The target was the acyl carrier protein of Alphaproteobacteria.

Target sequence: MTLEEKVFAAFQETFDLAEGTDRGTLVYREFPDWNSIGHMTLVAALETHFDAMLEANDILAMSSFQKAVEIMAKYDVH

Starting antibody Fv, numbered sequentially along each chain: VH: QVQLVQSGAEVKKPGASVKVSCKAFGYTSTTRAMHWVRQAPGQGLEWVGWISPVDGLTRYAQKFQGRVTMTRDTSISTAYMELSRLRSDDTAVYYCARGGALGSLGFDSWGQGTMVTVSS VL: DIQMTQSPSSVSASVGDRVTIACQASQYVSIFLNWYQQRPGKAPQLLIYAISNLHSGVPSRFSGSGSGTDFTLTINSLQPEDFATYYCQQYSGRRYTFGGGTKLEIK

This is the structural model for those sequences.
């Protein structure tokens, strides 16, 4: 899977996303259910799919799908 | 409304394998992970593992690593759990369960359970 | 793996009583602490998610609280239908762990 596909899988599983969801709508506090609880569940899903523990600054900076892809690049290691 | 319907009871001998199925009905989402939980007679709940419907990623409880295989067939909305090298202490009811966010906010849908009896 | 210890393992109570059930984790647990009710012969049902949030349809006499390693389920004004077994469950480190259960019996 590509990095973007792997990140999107975490979003799909966290938010029960409909097939074809516009990824540009995935913005913290704007997308339905992406509140504080939704954020921590997304972080847990990303940690699961990437077998990693996210740093606090990365958790705080993750404000959109595009930002999530940028952040998760450093965790996508072999 | 989501209904999870499991395959029927199984009686197995030690050393055999069992494969339990769980079919989702009335379910419109295909993004939820399917979990398996077992309960030995008179005992508590024990998480066995889960499978992602999106990418097929699996996680198993350490106790079951190497003996359990979870698979899915998304075309018929069905998940499977296969447990091998059965022993008498694998006698239990096996449940499938689902919840949003990989189930991290709880399992809000449960199958009816499948009794697996392992006896010589 | 995180271990979840529930106490007491069983409790006898009367209708109208207030009951408190404890769940203790061996390590820090973030918000992913859930509670289930299981009636005899039935599959478990979700009661509370993320420490204190009532699942849809759960009566307000149920409440959850706690943080870190120590969590409680409280039932105010116990009803006949509340006699069941209760389980806590945590998610951490990509794995799920249930507590040992607390059986609530009618006195």
């Amino acid at each position: 899977m590509t990095l973007e596909e792997k990140v999107f899988a975490a979003f799909q599983e966290t938010f029960d996303l409909a097939e074809g969801t516009d990824r540009g709508t995935l913005v913290y506090r704007e997308f339905p259910d992406w509140n504080s609880i939704g954020h921590m569940t997304l972080v847990a899903a990303l940690e699961t799919h990437f077998d990693a523990m996210l740093e606090a600054n990365d958790i705080l900076a993750m404000s959109s799908f595009q930002k999530a892809v940028e952040i998760m690049a450093k965790y996508d290691v072999h | 409304q989501v209904q999870l319907v499991q395959s029927g009871a199984e009686v197995k001998k030690p050393g055999a394998s069992v494969k339990v199925s769980c079919k989702a009905f009335g379910y419109t989402s295909t993004t939820r992970a399917m979990h398996w939980v077992r309960q030995a007679p008179g005992q508590g709940l024990e998480w066995v593992g889960w499978i992602s419907p999106v990418d097929g990623l699996t996680r198993y409880a350490q106790k079951f690593q190497g003996r359990v295989t979870m698979t899915r067939d998304t075309s018929i909305s069905t998940a499977y759990m296969e447990l091998s090298r059965l022993r008498s202490d694998d006698t239990a009811v096996y449940y499938c369960a689902r919840g949003g966010a990989l189930g991290s906010l709880g399992f809000d849908s449960w199958g009816q359970g499948t009794m697996v009896t392992v006896s010589s | 793996d995180i271990q979840m210890t529930q106490s007491p393992s069983s409790v006898s109570a009367s209708v109208g009583d207030r009951v408190t059930i404890a769940c203790q984790a061996s390590q820090y647990v973030s918000i992913f602490l859930n509670w289930y009710q299981q009636r005899p012969g039935k599959a478990p049902q979700l009661l509370i998610y993320a420490i204190s949030n009532l699942h849809s349809g759960v009566p307000s006499r149920f409440s959850g609280s706690g943080s870190g390693t120590d969590f409680t389920l409280t039932i105010n004004s116990l009803q006949p239908e509340d006699f069941a077994t209760y389980y806590c469950q945590q998610y951490s480190g990509r794995r799920y762990t249930f507590g040992g259960g607390t059986k609530l019996e009618i006195k």

All structures and effects on binding described here were computed, and none has been tested by experiment.

## Variant 1

Heavy S29N changed a CDR-H1 serine that grazed target D16, and light F32I replaced a CDR-L1 ring lying against target M40, T41 and A44. In the model, the pair appeared to leave the antibody worse at binding than the starting baseline. No reliable pose emerged. Isoleucine, which branches close to the backbone, may have fitted that helix poorly, but neither mutation was tested alone.

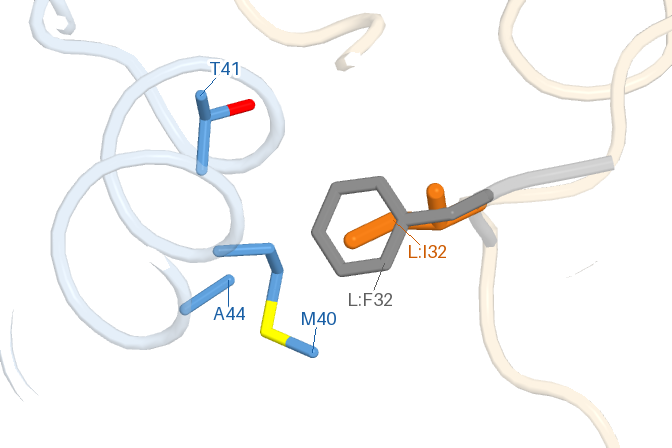
Light F32I beside target M40, T41 and A44, with the old side chain gray, the new one orange and target residues blue. These views use one predicted model apiece and draw its polar contacts as dashes; the text follows the consensus of the predictions, so the two can differ.

## Variant 2

Heavy L57Q put a polar amide in place of a CDR-H2 leucine that rested on target H49. The complex was predicted to be less tight than the baseline. It could not be modeled with confidence, but glutamine plausibly made a poorer cover for the histidine ring than the nonpolar leucine.

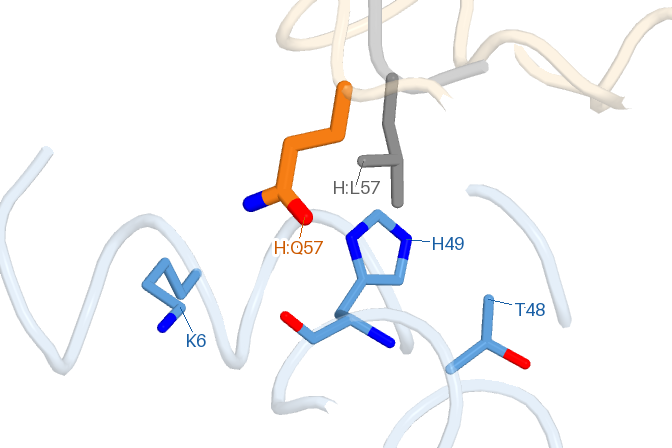
Heavy L57Q with target K6, T48 and H49.

## Variant 3

Light R94G removed a CDR-L3 arginine that lay against target T48 and formed a salt bridge with target D51. Light Y96W enlarged a residue with no consistent target contact. Affinity was estimated to be far higher, and this variant became the baseline.

The new residues made only faint contact, both with target T48 and the glycine also with target E47, but the pose shifted. Heavy W50 reached target H49, and heavy R59 engaged that residue's backbone and target D51, while heavy R32 lost its salt bridge to target D16. The benefit may have come from this reseating of CDR-H2.

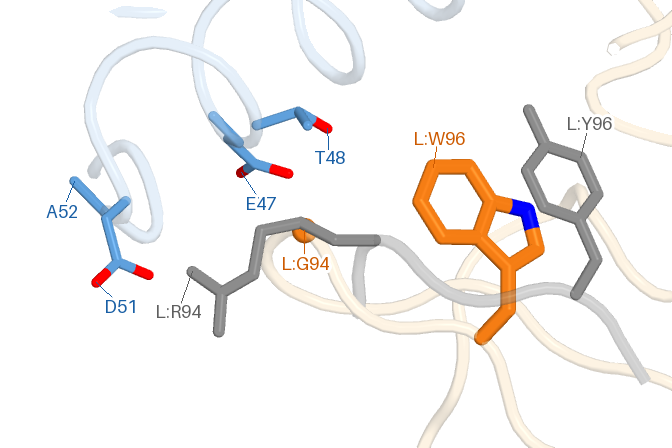
Light R94G and Y96W with target E47, T48, D51 and A52.

## Variant 4

Heavy D55E lengthened an aspartate that touched target M1 and hydrogen-bonded to target H49, while heavy L57Y enlarged the leucine on the same histidine. The prediction was far worse binding. No trustworthy pose was found, though two larger side chains could have crowded this part of the site.

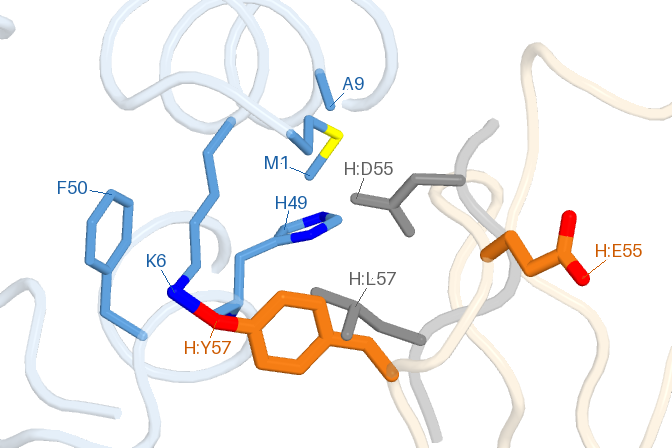
Heavy D55E and L57Y with target M1, K6, A9, H49 and F50.

## Variant 5

In CDR-H3, heavy L102I reshaped a leucine nestled among target T14, F15, D33 and G38. Heavy G103S replaced a glycine whose backbone hydrogen-bonded to target T41. Placed in the baseline, they seemed highly unfavorable to predicted binding. The pose was uncertain. Altered branching could have spoiled the leucine's fit, or serine could have restricted a backbone that needed glycine's freedom.

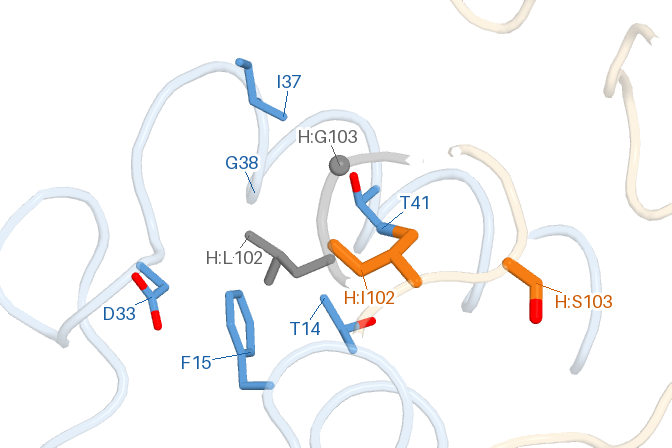
Heavy L102I and G103S with target T14, F15, D33, I37, G38 and T41.

## Variant 6

Heavy L102A shortened that same leucine, and light R95S removed a salt bridge to target D51. The model suggested that this variant might well bind far less tightly than the baseline. In a shifted pose, the alanine only brushed target T41, the serine had no stable partner, and heavy G103 lost its hydrogen bond. Lost packing and lost charge pairing could each have contributed.

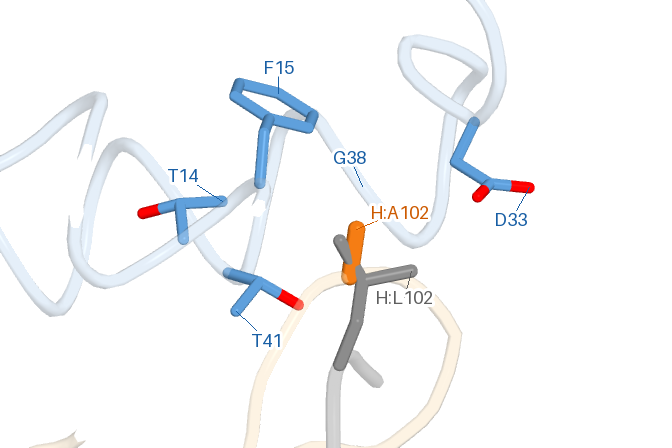
Heavy L102A with target T14, F15, D33, G38 and T41.

## Variant 7

Heavy L102A was next paired with light Y91W, replacing a tyrosine that lay on target A44 and hydrogen-bonded to its backbone and to target E47. In the model, these mutations appeared to weaken binding. The alanine touched target T14 and F15, with a backbone hydrogen bond to the former, but did not reach target D33 or G38. The tryptophan stayed on target A44 without the tyrosine's hydrogen bonds, so both positions gave something up.

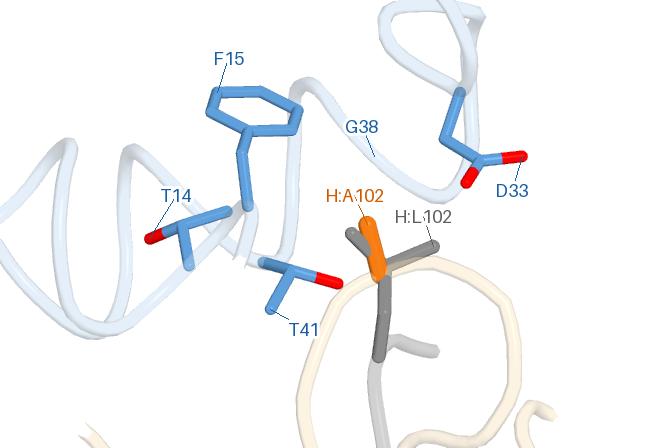
Heavy L102A beside target T14, F15, D33, G38 and T41.

## Variant 8

Heavy V54H replaced a valine sitting against target A9 and Q12, and light F32A removed the ring covering target M40 and T41. The complex was predicted to be much weaker than the baseline. With no dependable pose, the cause remained open: histidine may have been too bulky for its spot, or alanine too small.

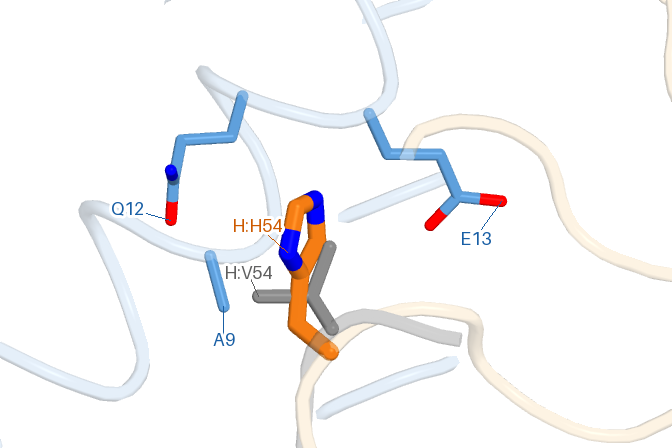
Heavy V54H with target A9, Q12 and E13.

## Variant 9

Heavy T31S trimmed a threonine that touched target Q12 and hydrogen-bonded to target D16. Light Y91W again replaced the tyrosine at target A44 and E47. Estimated affinity was higher, and both mutations entered the baseline.

The serine only skimmed target D16, but the tryptophan spanned target A44 and A45 and hydrogen-bonded to target T48. The light G93 backbone also gained a bond to target E47. The broader ring probably suited the flat patch formed by the two alanines, although its effect was not isolated. This made heavy L102A the likelier cause of the loss in variant 7.

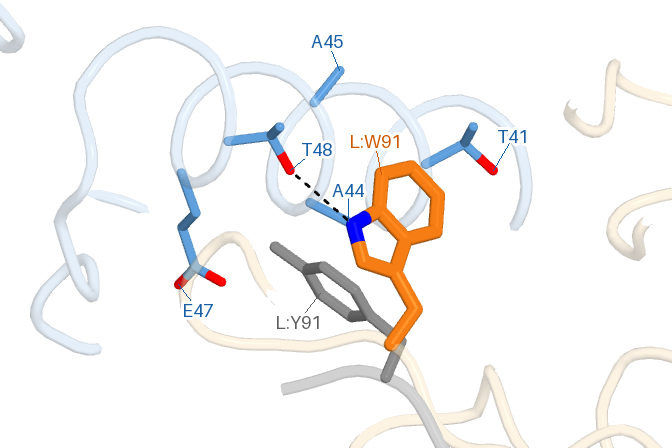
Light Y91W with target T41, A44, A45, E47 and T48.

## Variant 10

Light S30Y enlarged a serine at the edge of target M40, and light W91L replaced the tryptophan on target A44, A45 and T48. The computed verdict was far worse binding. The tyrosine settled against target M40, but the leucine kept only target A44. Losing the indole's breadth and hydrogen-bond donor likely outweighed the added contact.

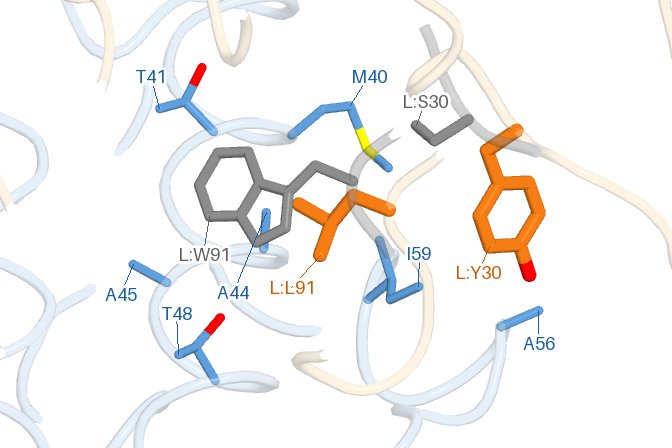
Light S30Y and W91L with target M40, T41, A44, A45 and T48.

## Variant 11

Heavy D55T exchanged the aspartate against target M1 for a neutral, branched residue. In the baseline, it seemed strongly unfavorable to modeled binding. Threonine still touched target M1, so the local contact did not explain the result. Packing was lost elsewhere, at target E13, T41 and A45, which hinted at a wider disturbance even though heavy R32 regained its salt bridge.

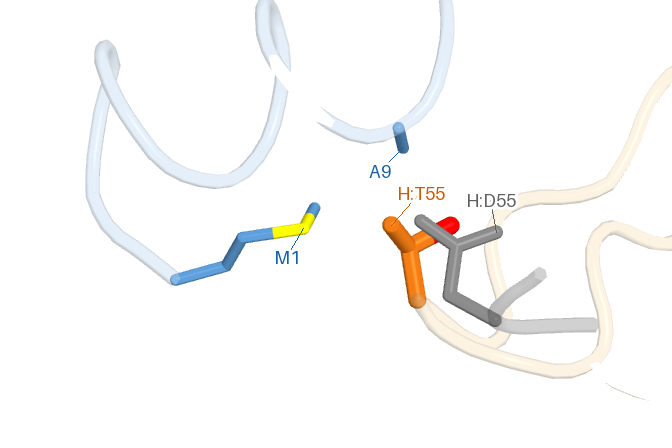
Heavy D55T with target M1 and A9.

## Variant 12

Heavy R59S removed an arginine that hydrogen-bonded to the backbone of target T48 and H49 and touched target D51, while sitting near the like charge of target K6. Light G94N replaced a glycine that grazed target E47, T48 and A52. By prediction, the variant might well bind less tightly than the baseline. It adopted a different pose, with the serine disengaged and the asparagine on target I37. The arginine may have anchored the earlier orientation, or the asparagine may not have fitted it.

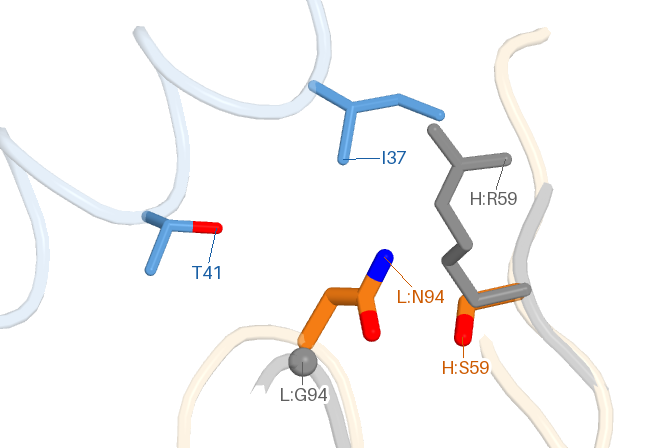
Heavy R59S and light G94N with target I37 and T41, the old binder overlaid on the new pose.

## Variant 13

Light F32L put a smaller aliphatic side chain in place of the ring on target M40, T41 and A44. In the model, it appeared to improve binding, and it joined the baseline. Leucine touched the same residues only faintly, so the contacts did not account for the gain. Perhaps it eased crowding while avoiding isoleucine's early branch and alanine's small size, though those two were tried only alongside other mutations.

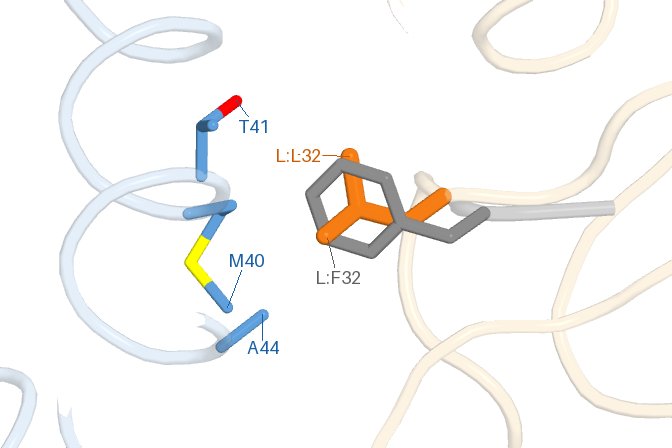
Light F32L with target M40, T41 and A44.

## Variant 14

Heavy S31T restored threonine where serine lay against target D16, and heavy L102A shortened the leucine now contacting target F15, D33, G38 and T41. The complex was predicted to be far less tight than the baseline. Threonine recovered its earlier contacts, but alanine reached only target T14 and F15, and light W91 lost some packing. Every variant with this alanine fared worse, suggesting that the leucine's reach mattered.

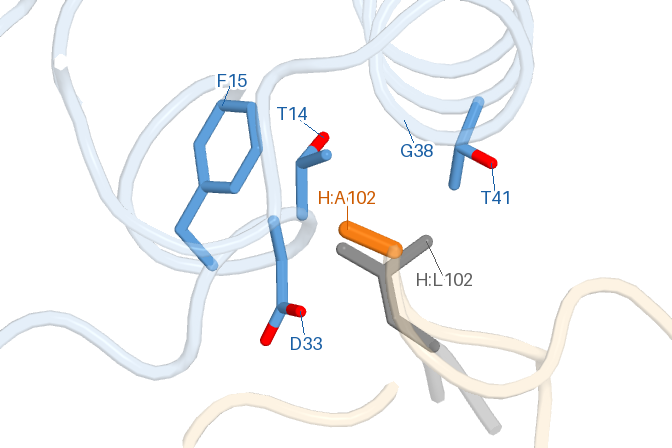
Heavy L102A shown with target T14, F15, D33, G38 and T41.

## Variant 15

Heavy D55T again replaced the aspartate on target M1, now with heavy S104P at a CDR-H3 position lacking a steady partner. Affinity was estimated to be far below the baseline's. Threonine kept target M1 and proline met target T41, while the hydrogen bond to target E13 passed from heavy W50 to heavy S52. Given variant 11, the threonine alone could have caused the drop.

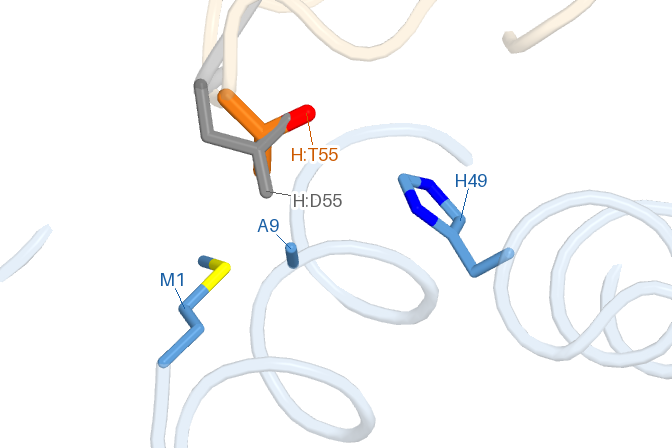
Heavy D55T with target M1, A9 and H49.

## Variant 16

Heavy W50Y shrank a ring that covered target E13, T48 and H49 and hydrogen-bonded to the glutamate. Heavy R59N shortened the arginine spanning target T48, H49 and D51. The prediction was much worse binding. Tyrosine hydrogen-bonded to target E13 and H49 but packed against only target T48, and asparagine made neither of the arginine's bonds to the target backbone. Heavy D55 also came near the like charge of target E13. New polar contacts apparently could not make up for lost surface and reach.

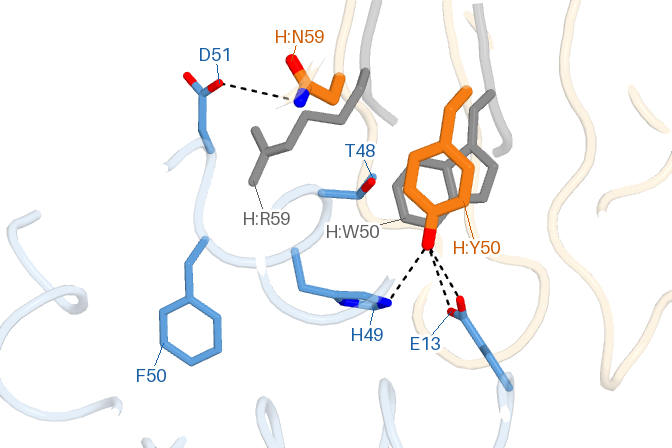
Heavy W50Y and R59N with target E13, T48, H49, F50 and D51.

## Variant 17

Light I31R introduced arginine where isoleucine rested on target I37 and M40. Placed in the baseline, it seemed very unfavorable to predicted binding. No convincing pose resulted. Burying a charge against two nonpolar side chains would be costly, which was the likely reason.

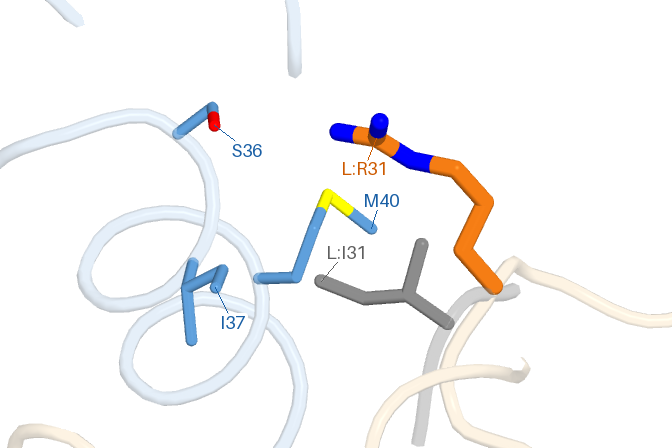
Light I31R with target S36, I37 and M40.

## What the predictions favored

Variant 13 ranked best overall, with predicted binding far better than the start and a confidently modeled interface. It carried heavy T31S and light F32L, Y91W, R94G and Y96W.

Final sequence: VH: QVQLVQSGAEVKKPGASVKVSCKAFGYTSTSRAMHWVRQAPGQGLEWVGWISPVDGLTRYAQKFQGRVTMTRDTSISTAYMELSRLRSDDTAVYYCARGGALGSLGFDSWGQGTMVTVSS VL: DIQMTQSPSSVSASVGDRVTIACQASQYVSILLNWYQQRPGKAPQLLIYAISNLHSGVPSRFSGSGSGTDFTLTINSLQPEDFATYYCQQWSGGRWTFGGGTKLEIK

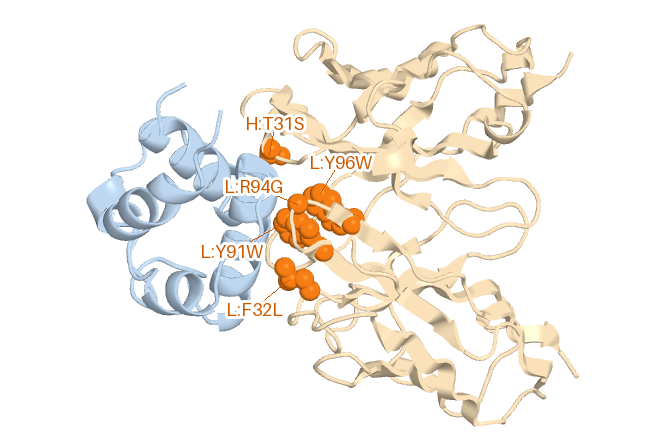
The final complex, with the target pale blue, the binder pale orange and side chains that differ from the start as orange spheres.

Along the target helix from I37 to T48, the predictions favored nonpolar cover of the right size: isoleucine at light 31, leucine at light 32 and a broad tryptophan at light 91. Glycine at light 94 and tryptophan at light 96 were favored as a pair, even at the cost of salt bridges.

On the heavy chain, they favored leucine at 102, reaching target F15, D33, G38 and T41, along with tryptophan at 50 across target E13, T48 and H49, and a long arginine at 59 bonded to the target backbone. Heavy V54, D55 and L57 were best retained. The changes to avoid were a positive charge at light 31, threonine at heavy 55, glutamine at heavy 57 and, on the evidence of paired mutations, smaller side chains at heavy 50, 59 or 102 or at light 91.